Designing a minibinder against a Brevundimonas FkbM domain protein

The target was a methyltransferase FkbM domain-containing protein from an unclassified Brevundimonas.

Target sequence: MVKEFIDSDEYRVASEKRLMWGYTQFGELGMLLNRMCLRASPNPVVVDVGARGRERSNSFDLMRRFSWRGVLIEANPSLIPEIRRDFEGLDITLVEGAVSDYEGEADFHIGINDDVSSLNFENAHAWGDTTATIRVVVRRLASILEENNVPSDFGLLSIDLEGEDVRVLNDMIRNSEFRPRWIVIEASNNFLTRSLHQIGVDPLVAAQYEIVGQTVANLILERRA

Starting binder sequence: MRRRERYEGMTPQEALPEIAEDIQADSDLEDDEEGDDGMTLDEKWALFKEFMDARRAEAEAEE

Structure prediction before any mutation:
Amino acid sequence: MVKEFIDSDEYRVASEKRLMWGYTQFGELGMLLNRMCLRASPNPVVVDVGARGRERSNSFDLMRRFSWRGVLIEANPSLIPEIRRDFEGLDITLVEGAVSDYEGEADFHIGINDDVSSLNFENAHAWGDTTATIRVVVRRLASILEENNVPSDFGLLSIDLEGEDVRVLNDMIRNSEFRPRWIVIEASNNFLTRSLHQIGVDPLVAAQYEIVGQTVANLILERRA
Amino acid sequence: MRRRERYEGMTPQEALPEIAEDIQADSDLEDDEEGDDGMTLDEKWALFKEFMDARRAEAEAEE
């Protein structure tokens, strides 16, 4: 345990150093750009599930600085004006709705802190009282991507759904041909993750993706050659 | 304005972390607002992209 933790910390420090910056919460963009330097240019489309305004965005600088197209998906209607304002002039498609592994409608719980809004009541209450519960349309990710002409090999999928993350990823990989070059997804525990099996992903995800980086809250996955 | 002077003579591997750190230091500025070094965030990002392209070209040449 201690020896493995020490070795893991040294590896993490080396992989995280000097590329953490900007508007991402934990430096995910720096890790992604460092990987992108070593690869053929990706298809420059980012899909941002659980999108927010410019602050803490995994997608903003890809569009603002590198001219990527963005498909931004957000269920909380109170965030939509902020997104439109912050991303004004950029090449975005903004999709209002929740994402899960089914099509339908559901209750969406808005926490006192907008950072903690979820289809999951317990996750929305993790930081105190909810401020509202609304009815939202629920869509599968692949349906949204198909309708918006997203290429199957798009550059980046960023998921921040506060409890639905792995379910959405599994559904897309299991039931569609979408295979983004990189994925940023929230890890569900405080331990350094060494294997995708530890977070409950489908075997098809583990077969096609490897962990290439990790922040305090997120894993960075890269599609295998 | 001497946007390249700070990074003059650096390889892409040397420059990219330095430019990233300088972008971080200016993260509270508007995109077109000059920092203490006389460069805007927009200009620093443009330079970062130039070095990224150079880094990618080096990696391709090694194949």

All structures and binding effects described here were computed, and none was measured.

Step 1 made the binder mutations E21->D/D42->Q/W45->S. E21 had no lasting contact with the target, D42 formed salt bridges with target R64 and R65, and W45, in the binder's third helix, lay against target L29, L33, D61, R65 and F66. Predicted affinity fell, and the starting design remained the parent. The binder adopted another pose, with D21 and Q42 free of the target and S45 reaching only R65 and F66. Losing a negative charge and a large nonpolar surface could each have contributed.

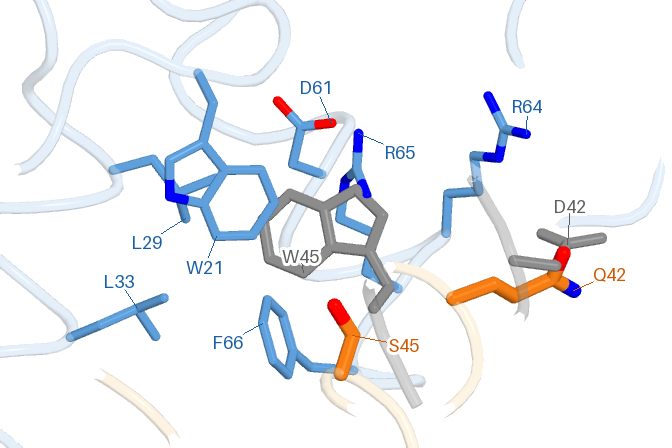
W45->S and D42->Q near target L29, L33, R64, R65 and F66, with old side chains gray, new ones orange and target residues blue. Throughout, dashed lines are the polar contacts of just the one model drawn; the discussion ignores those that don't recur across predictions.

Step 2 tested S27->I/K49->Y/R56->Y. Binder loop residue S27 grazed target Y23, K49 rested on target F66, and R56 hydrogen-bonded to the backbone of target M36 and R39 while touching S41. The calculation strongly disfavored the variant, and the parent was kept. No reliable binding arrangement emerged, so the contacts could not show which mutation was responsible.

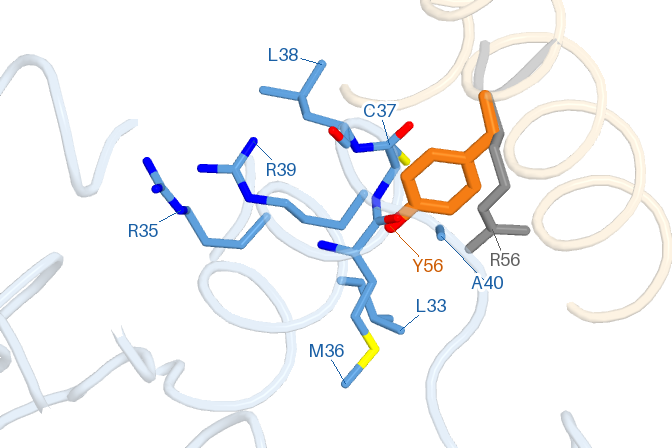
R56->Y, with the variant laid onto the parent's pose, near target M36, C37, R39 and A40.

Step 3 combined A20->R/D31->Y/R56->S. Besides R56, this involved A20, which sat against target W21, and D31, a loop residue salt-bridged to target R54, R64 and R65. Predicted binding was greatly reduced, and the set was dropped. The binder could not be placed with confidence. Removing a carboxylate from a cluster of arginines was a plausible cost, though the other mutations may have mattered too.

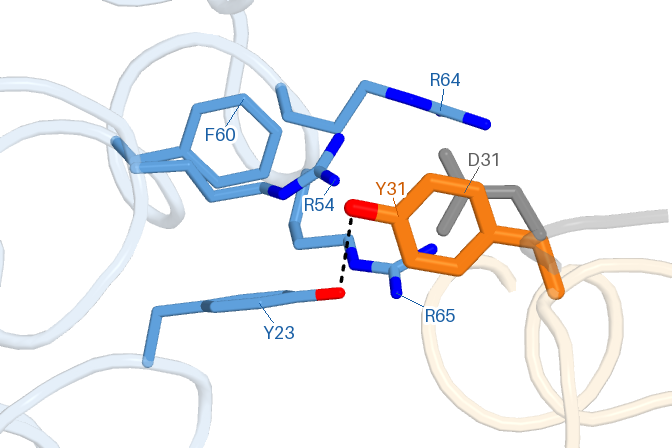
D31->Y beside target Y23, R54, R64 and R65.

Step 4 introduced Q24->M/D31->Y/F48->I. Binder Q24 hydrogen-bonded to the backbone of target W21, D31 held the arginine cluster, and F48 contacted target W21 and L33. Predicted affinity fell steeply, leaving the parent in place. Again the pose was uncertain. D31->Y was shared with the previous step, which cast suspicion on it, but this variant also gave up a hydrogen-bonding amide and an aromatic ring.

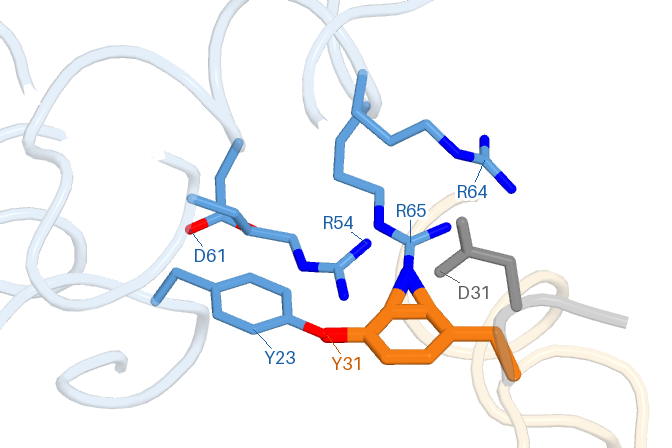
D31->Y with target R54, D61, R64 and R65.

Step 5 made the single mutation R55->K, at a third-helix position touching target C37. Predicted binding was essentially unchanged, and the mutation was not retained. Lysine kept the C37 contact, and binder R56 gained a hydrogen bond to target S41. Both side chains are long and positively charged, and apparently served equally well here.

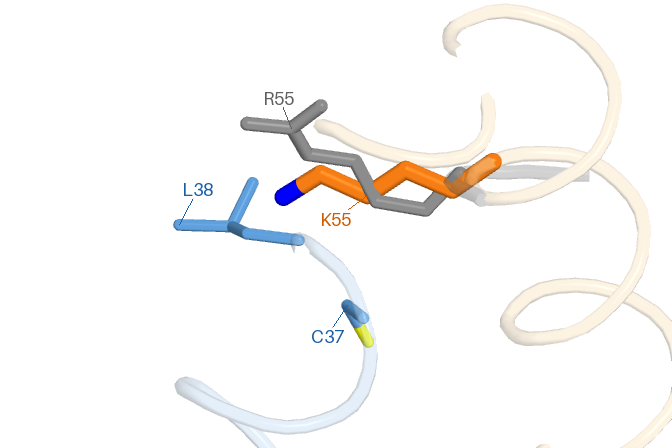
R55->K next to target C37 and L38.

Step 6 tested W45->F alone, changing the ring that lay against target L29, L33, D61, R65 and F66. The calculation disfavored it, so the parent kept tryptophan. F45 retained L29, R65 and F66, but the binder moved. Its D31 lost the salt bridge to target R54, M52 left target L33, and R55 left target C37. In this background the smaller ring seemed to support the rest of the interface less well.

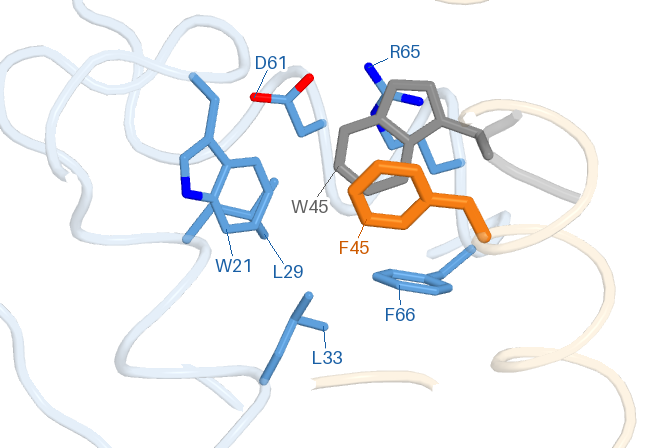
W45->F among target L29, L33, D61, R65 and F66.

Step 7 made R56->T, replacing the arginine that bonded to the backbone of target M36 and R39. Predicted affinity rose, and this variant became the parent. T56 hydrogen-bonded to target S41, and the binder settled into an adjusted position. Binder F48 gained target F66, while A59 and E60 reached target R39 and A40, although W45 lost target D61. A short hydroxyl-bearing side chain probably let the end of the helix approach this target loop. The serine in step 3 had come with other mutations and was no clean test of that idea.

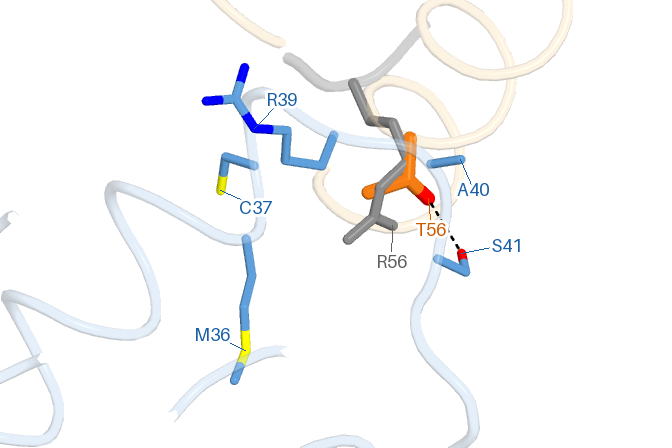
R56->T beside target M36, R39, A40 and S41.

Step 8 applied D42->T/R55->E/E60->S. In the parent, D42 paired with target R64 and R65, R55 touched target C37, and E60 touched target A40. Predicted binding was sharply reduced, and none of these was carried forward. T42 had no stable partner and E55 only brushed C37, while S60 kept A40 and added a hydrogen bond to the backbone of target S41. As in step 1, the lost salt bridges at position 42 were a likely cost, but were not tested in isolation.

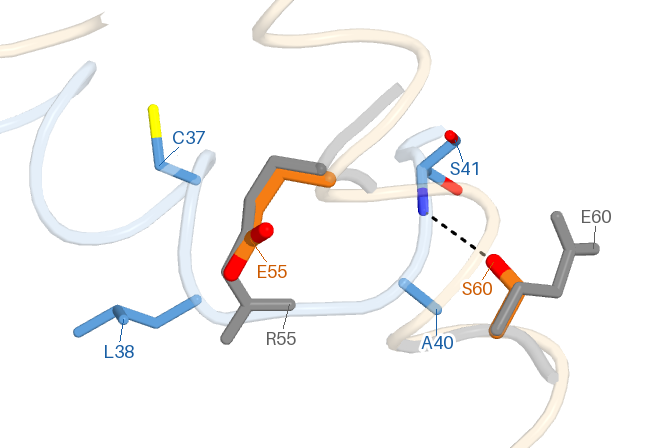
E60->S and R55->E near target C37, L38, A40 and S41.

Step 9 brought together S27->D/K49->L/M52->A. Binder S27 now had no regular target contact, K49 leaned on target F66, and M52 covered target L33, M36 and C37. The calculation heavily disfavored this set, and the parent stood. No trustworthy complex was obtained. Alanine would leave much of the nonpolar patch under M52 uncovered, which offered one possible explanation.

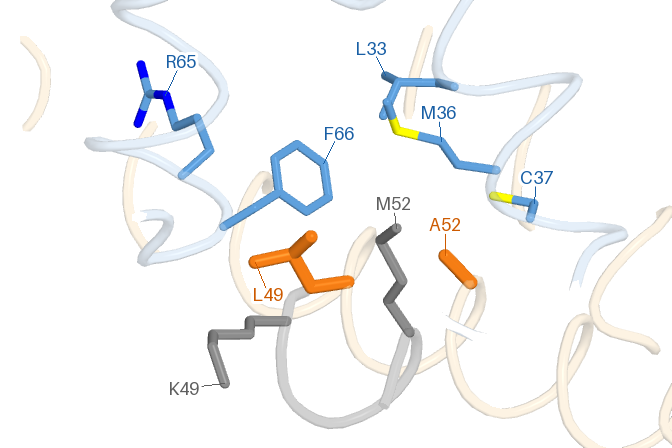
M52->A and K49->L facing target L33, M36, C37 and F66.

Step 10 tested W45->F/M52->Y/R55->F along the third helix. W45 contacted target M20, L29, L33, R65 and F66, M52 contacted target L33, M36 and C37, and R55 contacted target C37. Predicted binding was improved, and all three mutations passed into a new parent. The binder repositioned, with F45 exchanging M20 for target F26, Y52 lying against target M36, A40 and S41, and F55 against target L38 and R39. In the second helix, binder P17 reached target C37 and I23 reached target F26 and L33. The step 7 contacts of A59 and E60 disappeared, as did T56's hydrogen bond to S41 in its earlier form.

The aromatic rings appeared to fit the nonpolar surface together and bring the second helix into play. W45->F had been disfavored alone in step 6, so either its effect depended on the surrounding residues or the other mutations outweighed its cost.

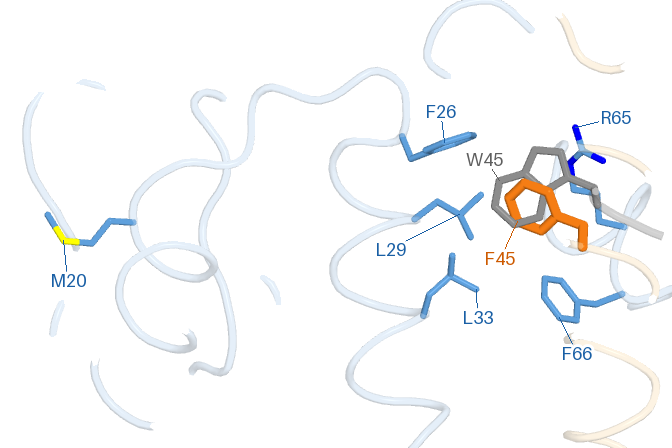
W45->F among target M20, F26, L29, L33, R65 and F66.

Step 11 made E30->P at a binder loop position with no persistent target contact. Predicted affinity stayed about level, and the parent kept E30. Proline made no contact either, and the loop apparently tolerated its more restricted backbone.

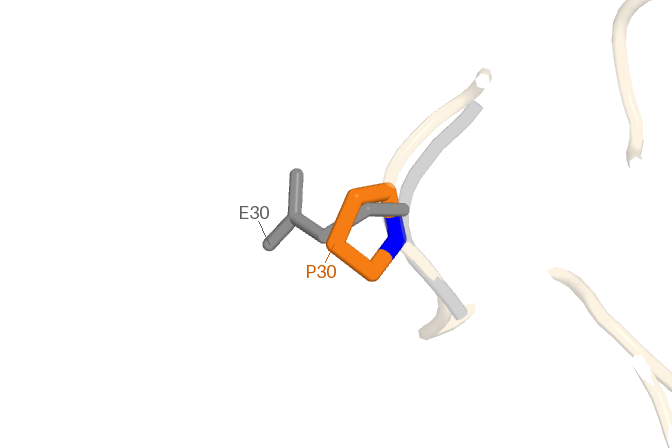
E30->P, with no target residue close enough to be drawn.

Step 12 introduced D26->G/F45->W/Y52->M/T56->R. Binder D26 only grazed target Q25, F45 and Y52 sat as in step 10, and T56 lay against target A40 and S41, with a hydrogen bond to the S41 backbone. Predicted affinity fell, so the parent was retained. In a changed binding orientation, G26 touched nothing, W45 lacked target F26, M52 contacted target L33, C37 and F66, and R56 returned to the backbone of target M36 and R39. The result suggested that F45, Y52 and T56 were useful as a group, though glycine could also have weakened the second helix.

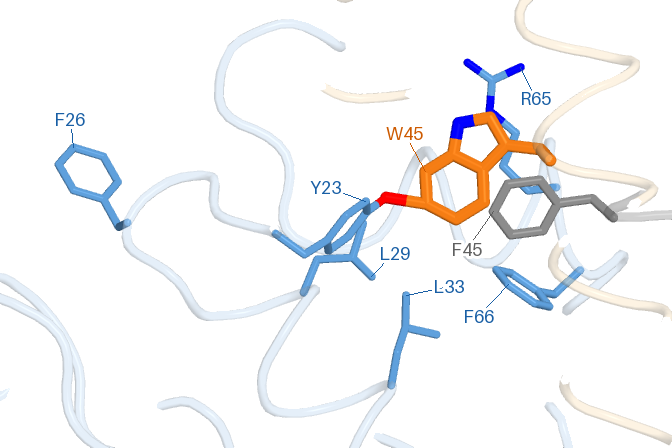
F45->W near target F26, L29, L33, R65 and F66.

Step 13 changed the second helix and following loop with L16->M/P17->A/Q24->I/S27->R. Binder L16 and P17 touched target C37. Q24 lay against target G30 and hydrogen-bonded to target N34, while S27 touched target F26 and bonded to target Q25 through its backbone. The calculation favored this variant, which became the parent. M16 reached both M36 and C37 of the target, A17 only skimmed C37, I24 kept G30 without the hydrogen bond, and R27 lay against target W21 and F26. Binder Q13 also gained a hydrogen bond to the C37 backbone, and F55 added target A40. Broader nonpolar contact may have helped, as may replacing a helix proline with alanine, but no mutation could be credited individually.

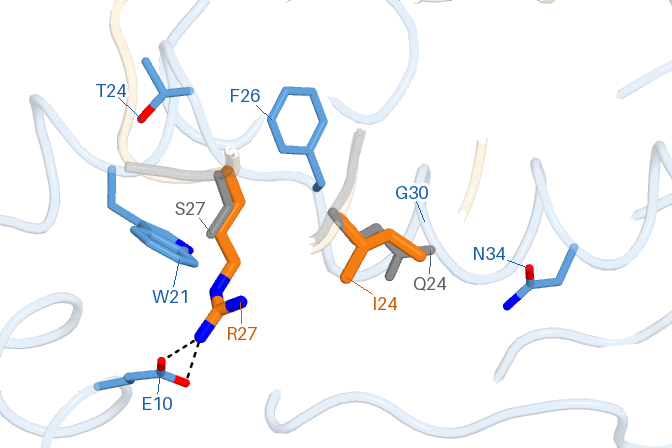
S27->R and Q24->I, with the old binder laid onto the new pose, near target W21, F26, G30 and N34.

Step 14 made R27->H, altering the loop residue that lay against target W21 and F26. Predicted binding was about the same, and R27 stayed in the parent. Histidine formed no lasting contact, which suggested that the arginine's contacts contributed little.

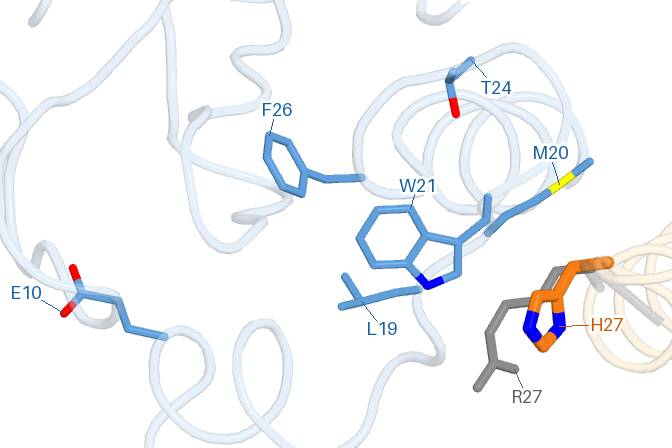
R27->H near target W21, T24 and F26.

Step 15 tested D28->L at the next loop position, which had no consistent partner on the target. The calculation was indifferent, and the mutation was not adopted. Leucine also stayed clear of the target, although binder Y52 picked up target A40. A nonpolar side chain seemed to offer little where it had no surface to cover.

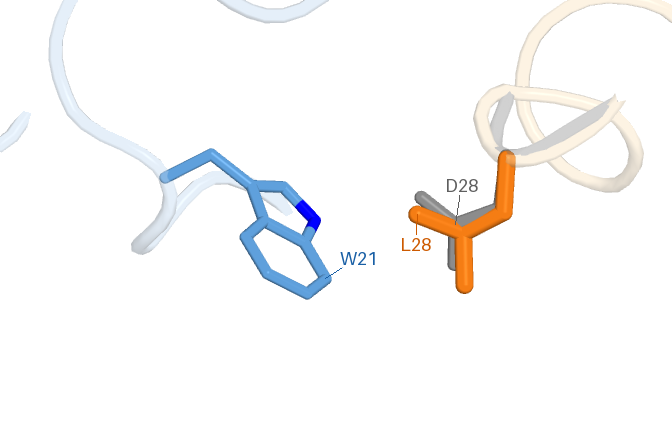
D28->L, with the old binder laid onto the new pose, and target W21.

Step 16 combined R27->S/F45->W/F55->R. Binder R27 touched target W21 and F26, F45 contacted target F26, L29, L33, R65 and F66, and F55 covered target L38, R39 and A40. Predicted affinity fell markedly, and the parent was kept. S27 only brushed target Q25, W45 added target D61, and R55 hydrogen-bonded to the backbone of target M36, C37 and R39. Meanwhile binder M16 and F48 lost target M36, and T56 lost target A40. The new bonds apparently did not repay the lost packing. Given step 14, positions 45 and 55 were the likelier causes, but their effects could not be separated.

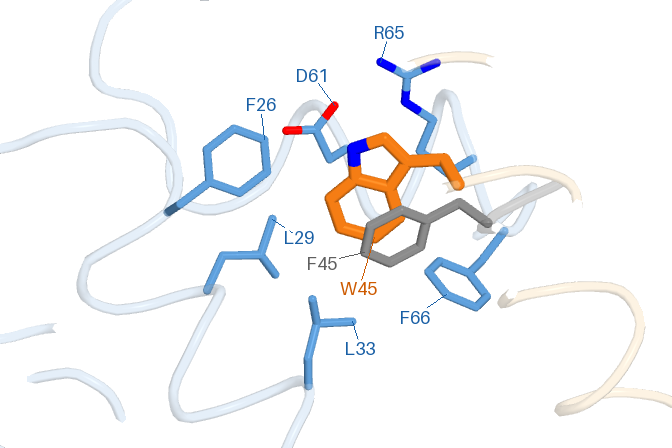
F45->W among target F26, L29, L33, D61, R65 and F66.

The best design was the parent established in step 13, carrying L16->M/P17->A/Q24->I/S27->R/W45->F/M52->Y/R55->F/R56->T. Its predicted binding was greatly improved over the start, and its interface was modelled with confidence.

Final binder sequence: MRRRERYEGMTPQEAMAEIAEDIIADRDLEDDEEGDDGMTLDEKFALFKEFYDAFTAEAEAEE

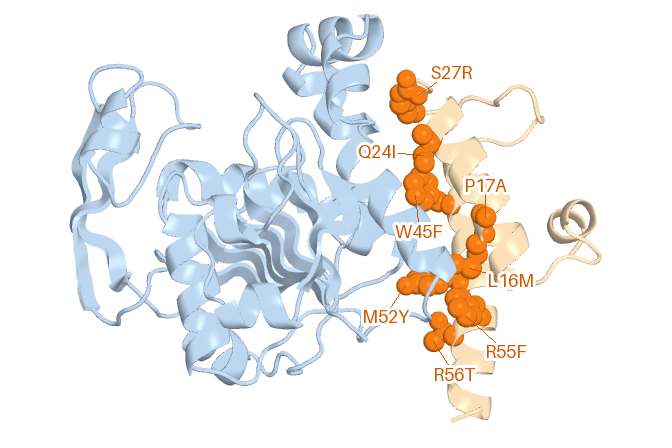
The whole final complex, with the target pale blue, the binder pale orange and side chains that differ from the start as orange spheres.

Overall, the predictions favored a binder that covered the target's nonpolar helical surface with an aromatic-rich third helix. Binder F45 lay over target F26, L29, L33, R65 and F66, F48 over L33, M36, C37 and F66, Y52 over M36, S41 and F66, and F55 over L38, R39 and A40. A short polar threonine at binder position 56, beside target S41, was the only single mutation to raise predicted affinity. Nonpolar M16, I23 and I24 extended the interface from the second helix, and acidic D31 and D42 met the target's arginines, with D31 pairing with R54, R64 and R65, and D42 with R65.

The calculations argued against neutralizing D31 or D42, replacing K49, or putting very small residues at 45 or 52, although all that evidence came from combined mutations. They also disfavored sets that restored arginine at 55 or 56, despite the backbone hydrogen bonds it made. Binder loop positions 27, 28 and 30 tolerated the single changes tried. The preferred ring at position 45 appeared to depend on context, so phenylalanine there was best supported in the company of Y52, F55 and T56.